# Designing a minibinder for a Negativicutes AAA domain

The target was an ATPase dynein-related AAA domain-containing protein from Negativicutes, possibly one domain of a longer chain.

Target sequence: MPVTVQRVVETIREVEQGIEKLLLLVGGPGSGKSKVMRELAALQGWEYLDCRELMTEELLELVPKARAQEAPAIAGRVLGAKQAEVILLDGIQVLFAPVMHLEPLDLLRQLSQKFCIIAAWPGEVAGGKLVLAQTGRATPREYPLDRIRTIELD

Starting minibinder, 75 residues: MPLSDEDEEQWEELRRLIQQADSLLELIIFLLENPDEDTHPASKRKFRQYIARLVRKLIQKIREIRELAREMAAQ

Structure prediction before any mutation:
């Protein structure tokens, strides 16, 4: 078993006992986030979900200002239907698109009160903050780390 | 002259369809400007398939817009 996979399995045992059961698997391009997620799904039988495929259609049918309000219920129904011990959530960058009018980190934290979630965070931890990877000329966006558990990939 | 209630409903529906199409287009542009950086061939195929699905949905919205506009013109 790869050391990173073993570390995730050990860490989630602590995370699942908390109020917000959220673990971020943090890494930039080529760090292997999706590979680790696929390995966890195969070895632990945890449910792999891709945000791009699961919820964007329902959200885009709503007027922009309703999306942040309705997103927890929409996502909660999708996650609840899986009845999984742990949700492996990939493809979250789509939720950060400005057109979506969401607060994706707040959404993940809210969902993690009911579901045990491991999410692939595209970026890095720097200066005590979560940094979202940006391409082109965009300024990197920063989010408060608070007490969110992270495992950084090389 | 004020529009009838039925005319106002049609204009509101047209406006809503256009906003939905605009949101799809903006999301497609965002994804093309921020591509999936995983270089694995399966991941690249999955990303292209997702973009294609969004484009097909946009085309469907455009068809709905054209149909409604045709109905409104025929009155």
């Amino acid at each position: 078993m790869p050391v990173t996979v073993q570390r995730v399995v050990e860490t989630i045992r602590e995370v699942e006992q908390g109020i917000e059961k959220l673990l971020l698997l943090v890494g930039g391009p080529g760090s292997g986030k999706s590979k680790v997620m696929r390995e966890l799904a195969a070895l632990q039988g945890w449910e792999y979900l891709d945000c791009r495929e699961l919820m964007t259609e329902e959200l885009l049918e709503l007027v922009p200002k309703a999306r942040a309000q309705e997103a927890p219920a929409i996502a909660g129904r999708v996650l609840g239907a899986k009845q999984a011990e742990v949700i492996l959530l990939d493809g979250i960058q789509v939720l950060f698109a400005p057109v979506m009018h969401l607060e994706p980190l707040d959404l993940l934290r809210q969902l993690s009160q009911k579901f045990c979630i491991i999410a692939a965070w595209p970026g890095e931890v720097a200066g005590g903050k979560l940094v979202l990877a940006q391409t082109g000329r965009a300024t990197p966006r920063e989010y408060p780390l608070d007490r969110i558990r992270t495992i950084e990939l090389d | 002259m004020p529009l009838s209630d039925e005319d106002e409903e049609q204009w509101e529906e047209l406006r809503r369809l256009i906003q939905q199409a605009d949101s799809l287009l903006e999301l497609i542009i965002f994804l093309l400007e921020n591509p999936d950086e995983d270089t694995h061939p399966a991941s690249k195929r999955k990303f292209r398939q997702y973009i294609a699905r969004l484009v097909r949905k946009l085309i469907q919205k455009i068809r709905e817009i054209r149909e409604l506009a045709r109905e409104m013109a025929a009155q």

The site combined a largely nonpolar patch of the target (Leu60, Val94, Ala97, Pro98 and Val99), charged helical residues (Arg52, Glu57 and Glu61) and the loop around Pro29. The binder approached it with two helices and their connecting loop. All structures and changes in binding were computed, and none was checked by experiment. Each candidate was made from, and compared with, the best design so far, called the template.

## Helix 1 and the neighbouring face of helix 2

Leu31 to Lys, in helix 1, left predicted binding about unchanged, and the starting design remained the template. The leucine had packed on the target's Val94, whereas the lysine hydrogen-bonded to Gln93. A polar contact apparently made up for a nonpolar one.

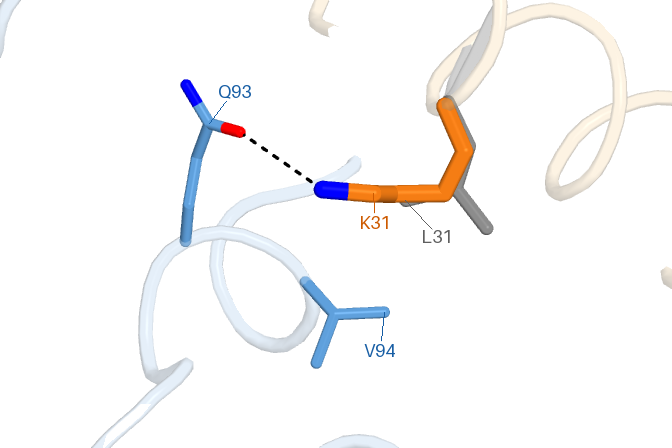
Leu31 to Lys beside the target's Gln93 and Val94, with the old side chain gray, the new one orange and target residues blue. Here and below, any dashes link polar atoms that lie close in one sampled model; the text follows the consensus of the predictions, so the two can differ.

Between the template and a candidate with Gln20 to Asn and Lys61 to Arg, the prediction favored neither, so the template stayed. In helix 1, the shorter amide moved its hydrogen bond from the backbone of the target's Glu61 to that of Leu60. In helix 2, arginine preserved the lysine's salt bridge with Glu61. Both substitutions conserved the original chemistry.

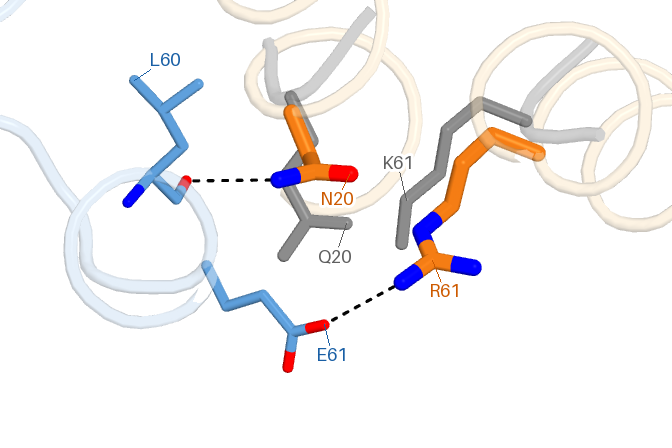
Gln20 to Asn and Lys61 to Arg, with the target's Leu60 and Glu61.

Given Phe30 to Trp in helix 1, the model expected improved binding, and this candidate became the template. Phenylalanine had rested on the target's Ala97 and Pro98. Tryptophan kept those contacts and reached Gln93, suggesting that the larger ring covered the patch more fully.

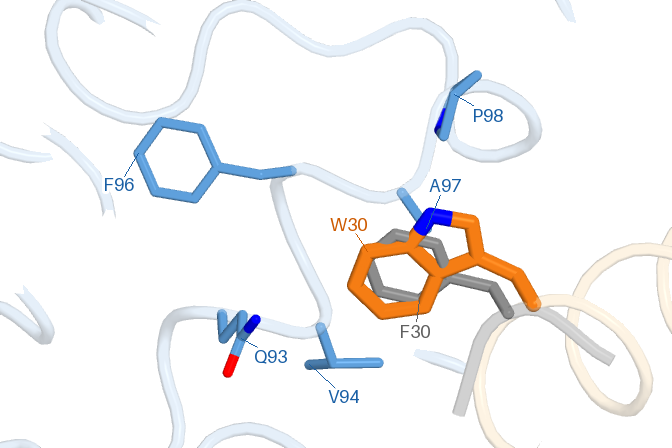
Phe30 to Trp among the target's Gln93, Val94, Ala97 and Pro98.

With Leu27 to Ile in helix 1 and Lys57 to Phe in helix 2, predicted affinity fell, and the pair was dropped. Isoleucine added the target's Met100 to the leucine's contact with Val99. Phenylalanine lay against Glu57 and Glu61 but could not form the lysine's salt bridge. The binder also shifted, drawing its Trp30 off Pro98, so the loss could not be assigned to one position.

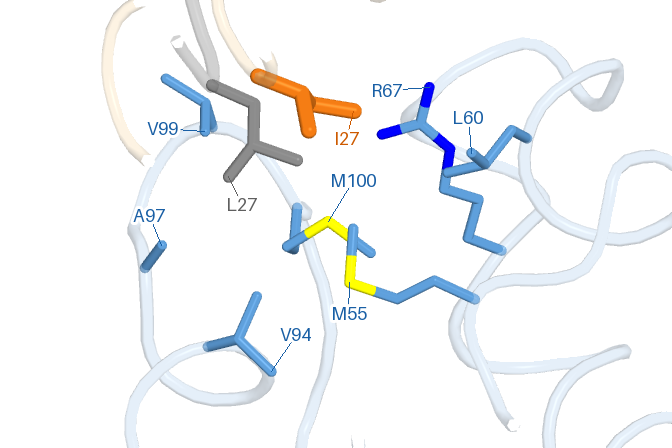
Leu27 to Ile near the target's Val94, Val99 and Met100.

On the prediction, Gln20 to Lys with Arg53 to Thr made binding weaker, and neither was kept. Lys20 traded the glutamine's hydrogen bonds to the target's Glu61 for a salt bridge. In helix 2, Arg53 had bonded to the backbone of the target's Arg52 and paired with Glu57, while the short threonine made no lasting contact. Losing that reach was a plausible cost.

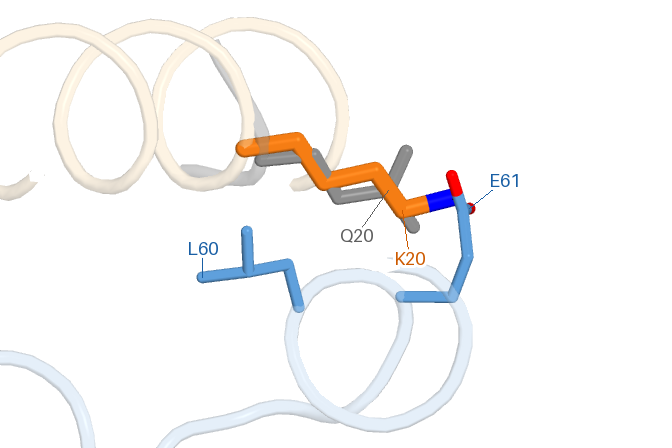
Gln20 to Lys beside the target's Leu60 and Glu61.

## The surfaces facing Arg52 and Leu60

Leu24 to Thr with Tyr50 to Leu left modelled binding essentially where it was, and the template stood. In helix 1, Thr24 only grazed the target's Leu60, where leucine had packed, although the binder's Leu27 now leaned on it. In helix 2, Leu50 still lay against the target's Arg52 but lacked the tyrosine's hydrogen bond to Thr56. Gains and losses seemed to balance.

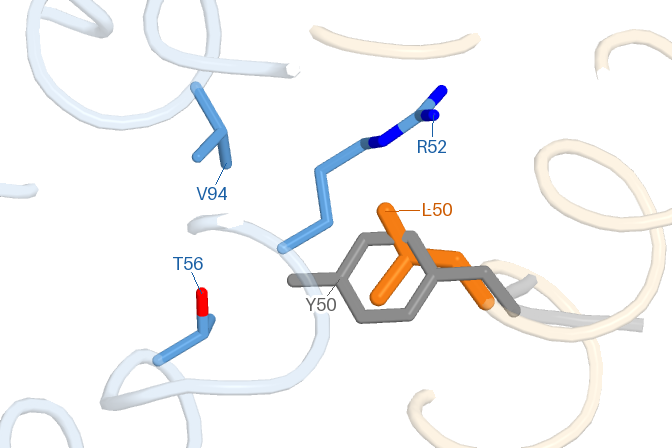
Tyr50 to Leu with the target's Arg52, Thr56 and Val94.

Of the template and a candidate with Glu37 to Asp and Tyr50 to Leu, the better predicted binder was the candidate, which became the template. In the loop, Glu37 had packed on the target's Pro29 and Thr135. Aspartate kept Pro29 and formed a salt bridge with Lys33, while Leu50 again gave up the bond to Thr56. The new charge pair may have helped, but neither substitution was tested alone.

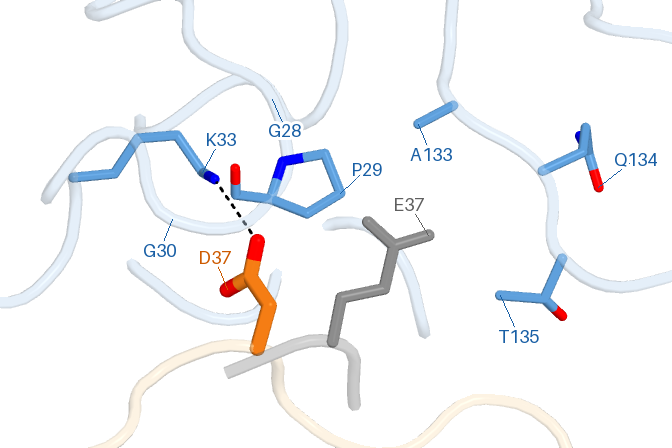
Glu37 to Asp near the target's Pro29, Lys33 and Thr135.

Given Leu24 to Thr and Phe47 to His, binding was expected to improve, and both were carried forward. Old and new residues alike only brushed the target, position 24 at Leu60 and position 47, in helix 2, at Arg52, so their own contacts did not explain the result. Elsewhere, the binder's Leu27 gained packing on Val94 and Trp30 regained Pro98.

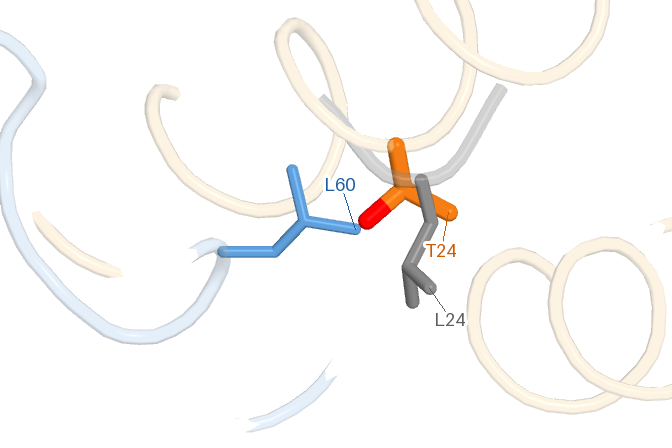
Leu24 to Thr beside the target's Leu60.

## The ends of the connecting loop

For Glu33 to Asp with Ser43 to Thr, computed affinity fell, and the template was retained. At the end of helix 1, either acid scarcely met the target's Thr135. In helix 2, Ser43 had hydrogen-bonded to the target's Arg52, whereas threonine merely skimmed it and Ser34. The added methyl group may have obstructed that close polar fit.

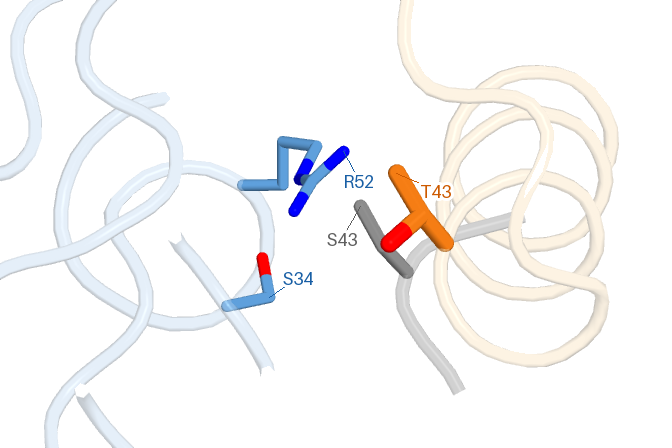
Ser43 to Thr with the target's Ser34 and Arg52.

Glu33 to Asn with His47 to Lys was predicted to make binding weaker and was discarded. Asparagine lost the glutamate's faint contact with the target's Thr135, and lysine, like histidine, hardly reached Arg52. These contacts explained little. The added positive charge near an arginine might have mattered, as might the loosening of the binder's Asp38 and His40 from the target's Ser34.

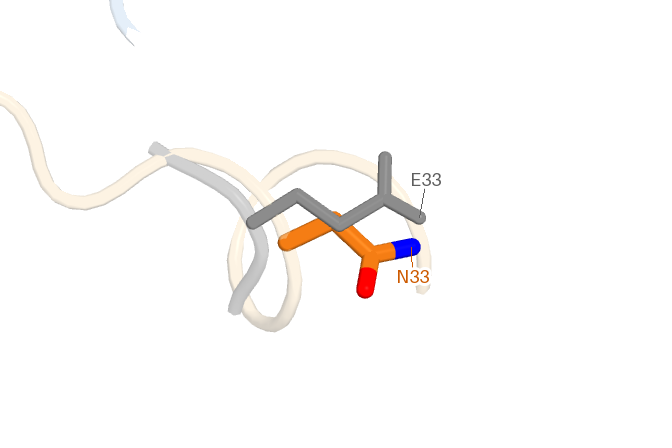
Glu33 to Asn, with no target residue close enough to be drawn.

## The central faces of the helices

Leu50 to Phe with Arg53 to Lys weakened predicted binding, and neither was adopted. The ring added the target's Thr56 to the leucine's packing on Arg52. Lysine, however, lost both the arginine's bond to the Arg52 backbone and its salt bridge with Glu57. Charge alone did not preserve these contacts, which probably needed arginine's longer reach and forked tip.

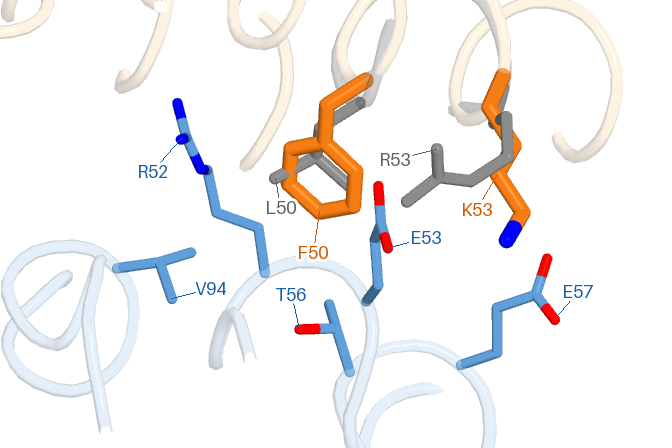
Leu50 to Phe and Arg53 to Lys, with the target's Arg52, Thr56 and Glu57.

Between the template and the reversion Trp30 to Phe, the prediction favored the template, so tryptophan stayed. The smaller ring held the target's Ala97 and Pro98 but let go of Gln93 and Val94. Tested alone in both directions, this position gave the clearest evidence that a broader ring suited the patch.

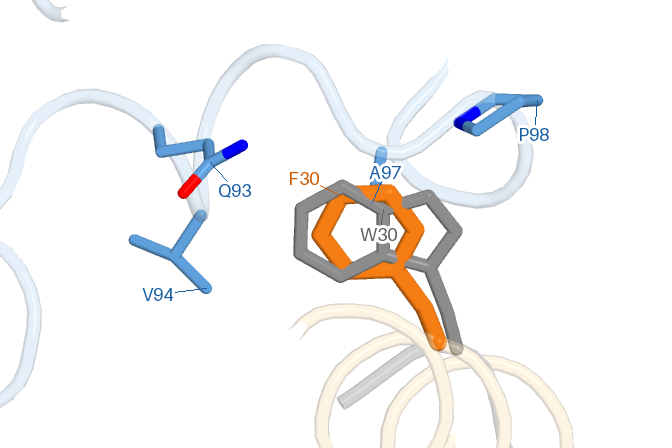
Trp30 to Phe among the target's Gln93, Val94, Ala97 and Pro98.

Given Asp36 to Pro and Lys57 to Phe, the model expected stronger binding, and the candidate became the template. In the loop, proline gave up the aspartate's salt bridge with the target's Arg52, but the neighbouring Pro35 gained a backbone hydrogen bond to Gln93, perhaps because the loop was reshaped. Phe57 exchanged a salt bridge with Glu61 for packing across Glu57, Leu60 and Glu61. The same substitution had fared worse alongside Ile27 in an earlier template, so its value may have depended on context.

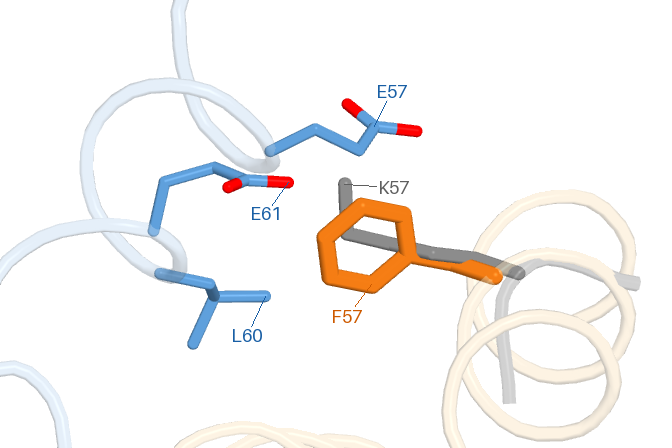
Lys57 to Phe against the target's Glu57, Leu60 and Glu61.

## The edges of the interface and their neighbours

For Ser23 to Glu with Lys61 to Asn, predicted affinity stayed about level, and the template was kept. In helix 1, glutamate replaced the serine's hydrogen bond to the target's Arg67 with a salt bridge and packed on Pro64 and Val99. Asparagine lost the lysine's pairing with Glu61, so the two effects may have cancelled.

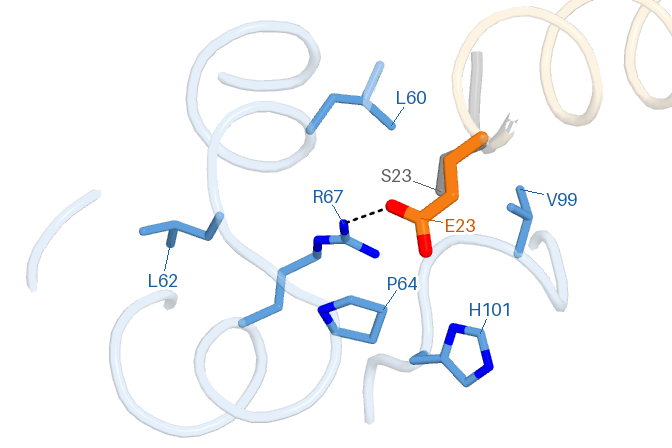
Ser23 to Glu near the target's Pro64, Arg67 and Val99.

On the prediction, Ser23 to Gly with Lys46 to Tyr made binding weaker, and the pair was set aside. Glycine removed the bond to the target's Arg67 and, being flexible, may have unsettled helix 1. In helix 2, tyrosine extended the lysine's packing on the target's Arg52 and Glu53 to Tyr48 and Asp50, but forfeited the salt bridge with Glu53.

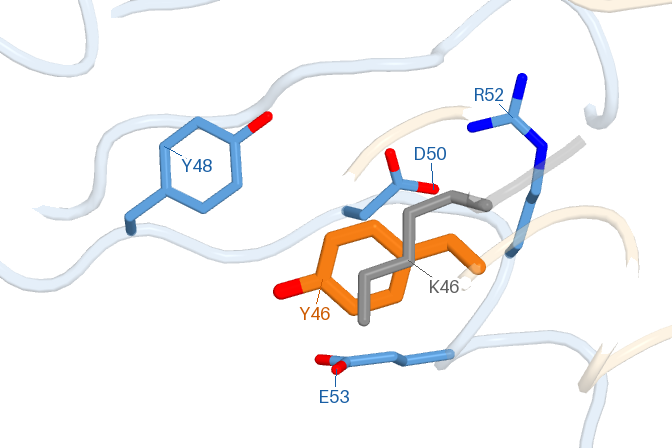
Lys46 to Tyr with the target's Tyr48, Asp50, Arg52 and Glu53.

Arg16 to Leu with Leu50 to Phe weakened modelled binding and was not carried forward. In helix 1, leucine could not replace the arginine's salt bridge with the target's Glu61. Phe50 kept the target's Arg52 and reached Met55 but lost Thr56 and Val94. Both candidates with this ring had fared worse, though each had also lost an arginine.

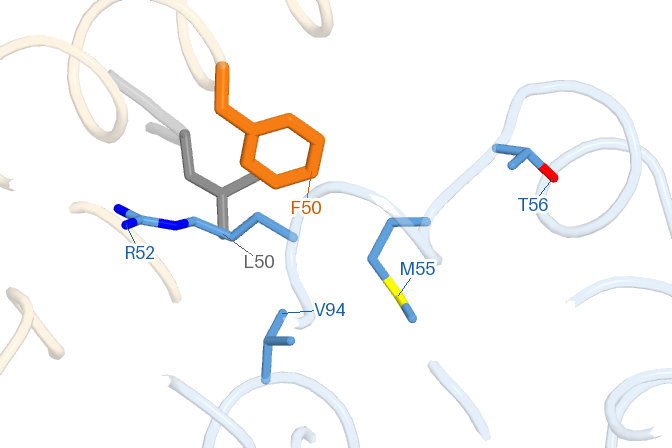
Leu50 to Phe among the target's Arg52, Met55, Thr56 and Val94.

Of the template and a candidate with Pro35 to Val and Lys61 to His, the better predicted binder was the template, which stayed. The loop lost its backbone bond to the target's Gln93, and histidine failed to maintain the lysine's salt bridge with Glu61. Since Asn61 had lost that bridge in a candidate that held level, the loop substitution was a reasonable, though unproven, suspect.

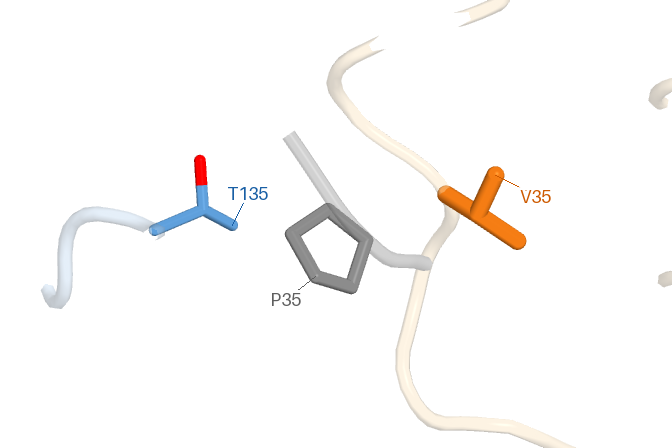
Pro35 to Val near the target's Thr135.

## The whole interface

The best design carried Leu24 to Thr, Phe30 to Trp, Asp36 to Pro, Glu37 to Asp, Phe47 to His, Tyr50 to Leu and Lys57 to Phe. It was predicted to bind far better than the start, with a confidently modelled interface.

Final sequence: MPLSDEDEEQWEELRRLIQQADSTLELIIWLLENPPDDTHPASKRKHRQLIARLVRFLIQKIREIRELAREMAAQ

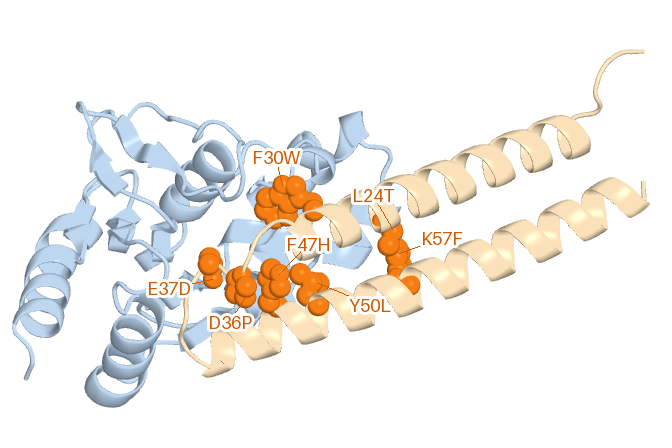
The final complex, with the target pale blue, the binder pale orange and side chains that differ from the start as orange spheres.

The predictions favored a nonpolar centre. Its best-supported feature was a broad aromatic side chain at binder position 30, with tryptophan covering the target's Gln93, Ala97 and Pro98. Beside it, the binder's Leu27 lay on Val94, Val99 and Met100, Leu50 on Arg52, Thr56 and Val94, and Phe57 across Glu57, Leu60 and Glu61.

Around that centre, the favored design matched the target's charges. The binder's Arg16 and Lys61 paired with Glu61, Arg53 with Glu57 and Lys46 with Glu53, while Ser23 hydrogen-bonded to Arg67. In the loop, Pro35 bonded through its backbone to the target's Gln93, and the acids Asp37 and Asp38 met Arg52 and Lys33.

The predictions argued most directly against shrinking Trp30. They also disfavored candidates that replaced Arg16, Arg53, Lys46 or Pro35, enlarged Ser43 or Leu50, or put glycine at position 23, although each of these cautions rested on paired substitutions.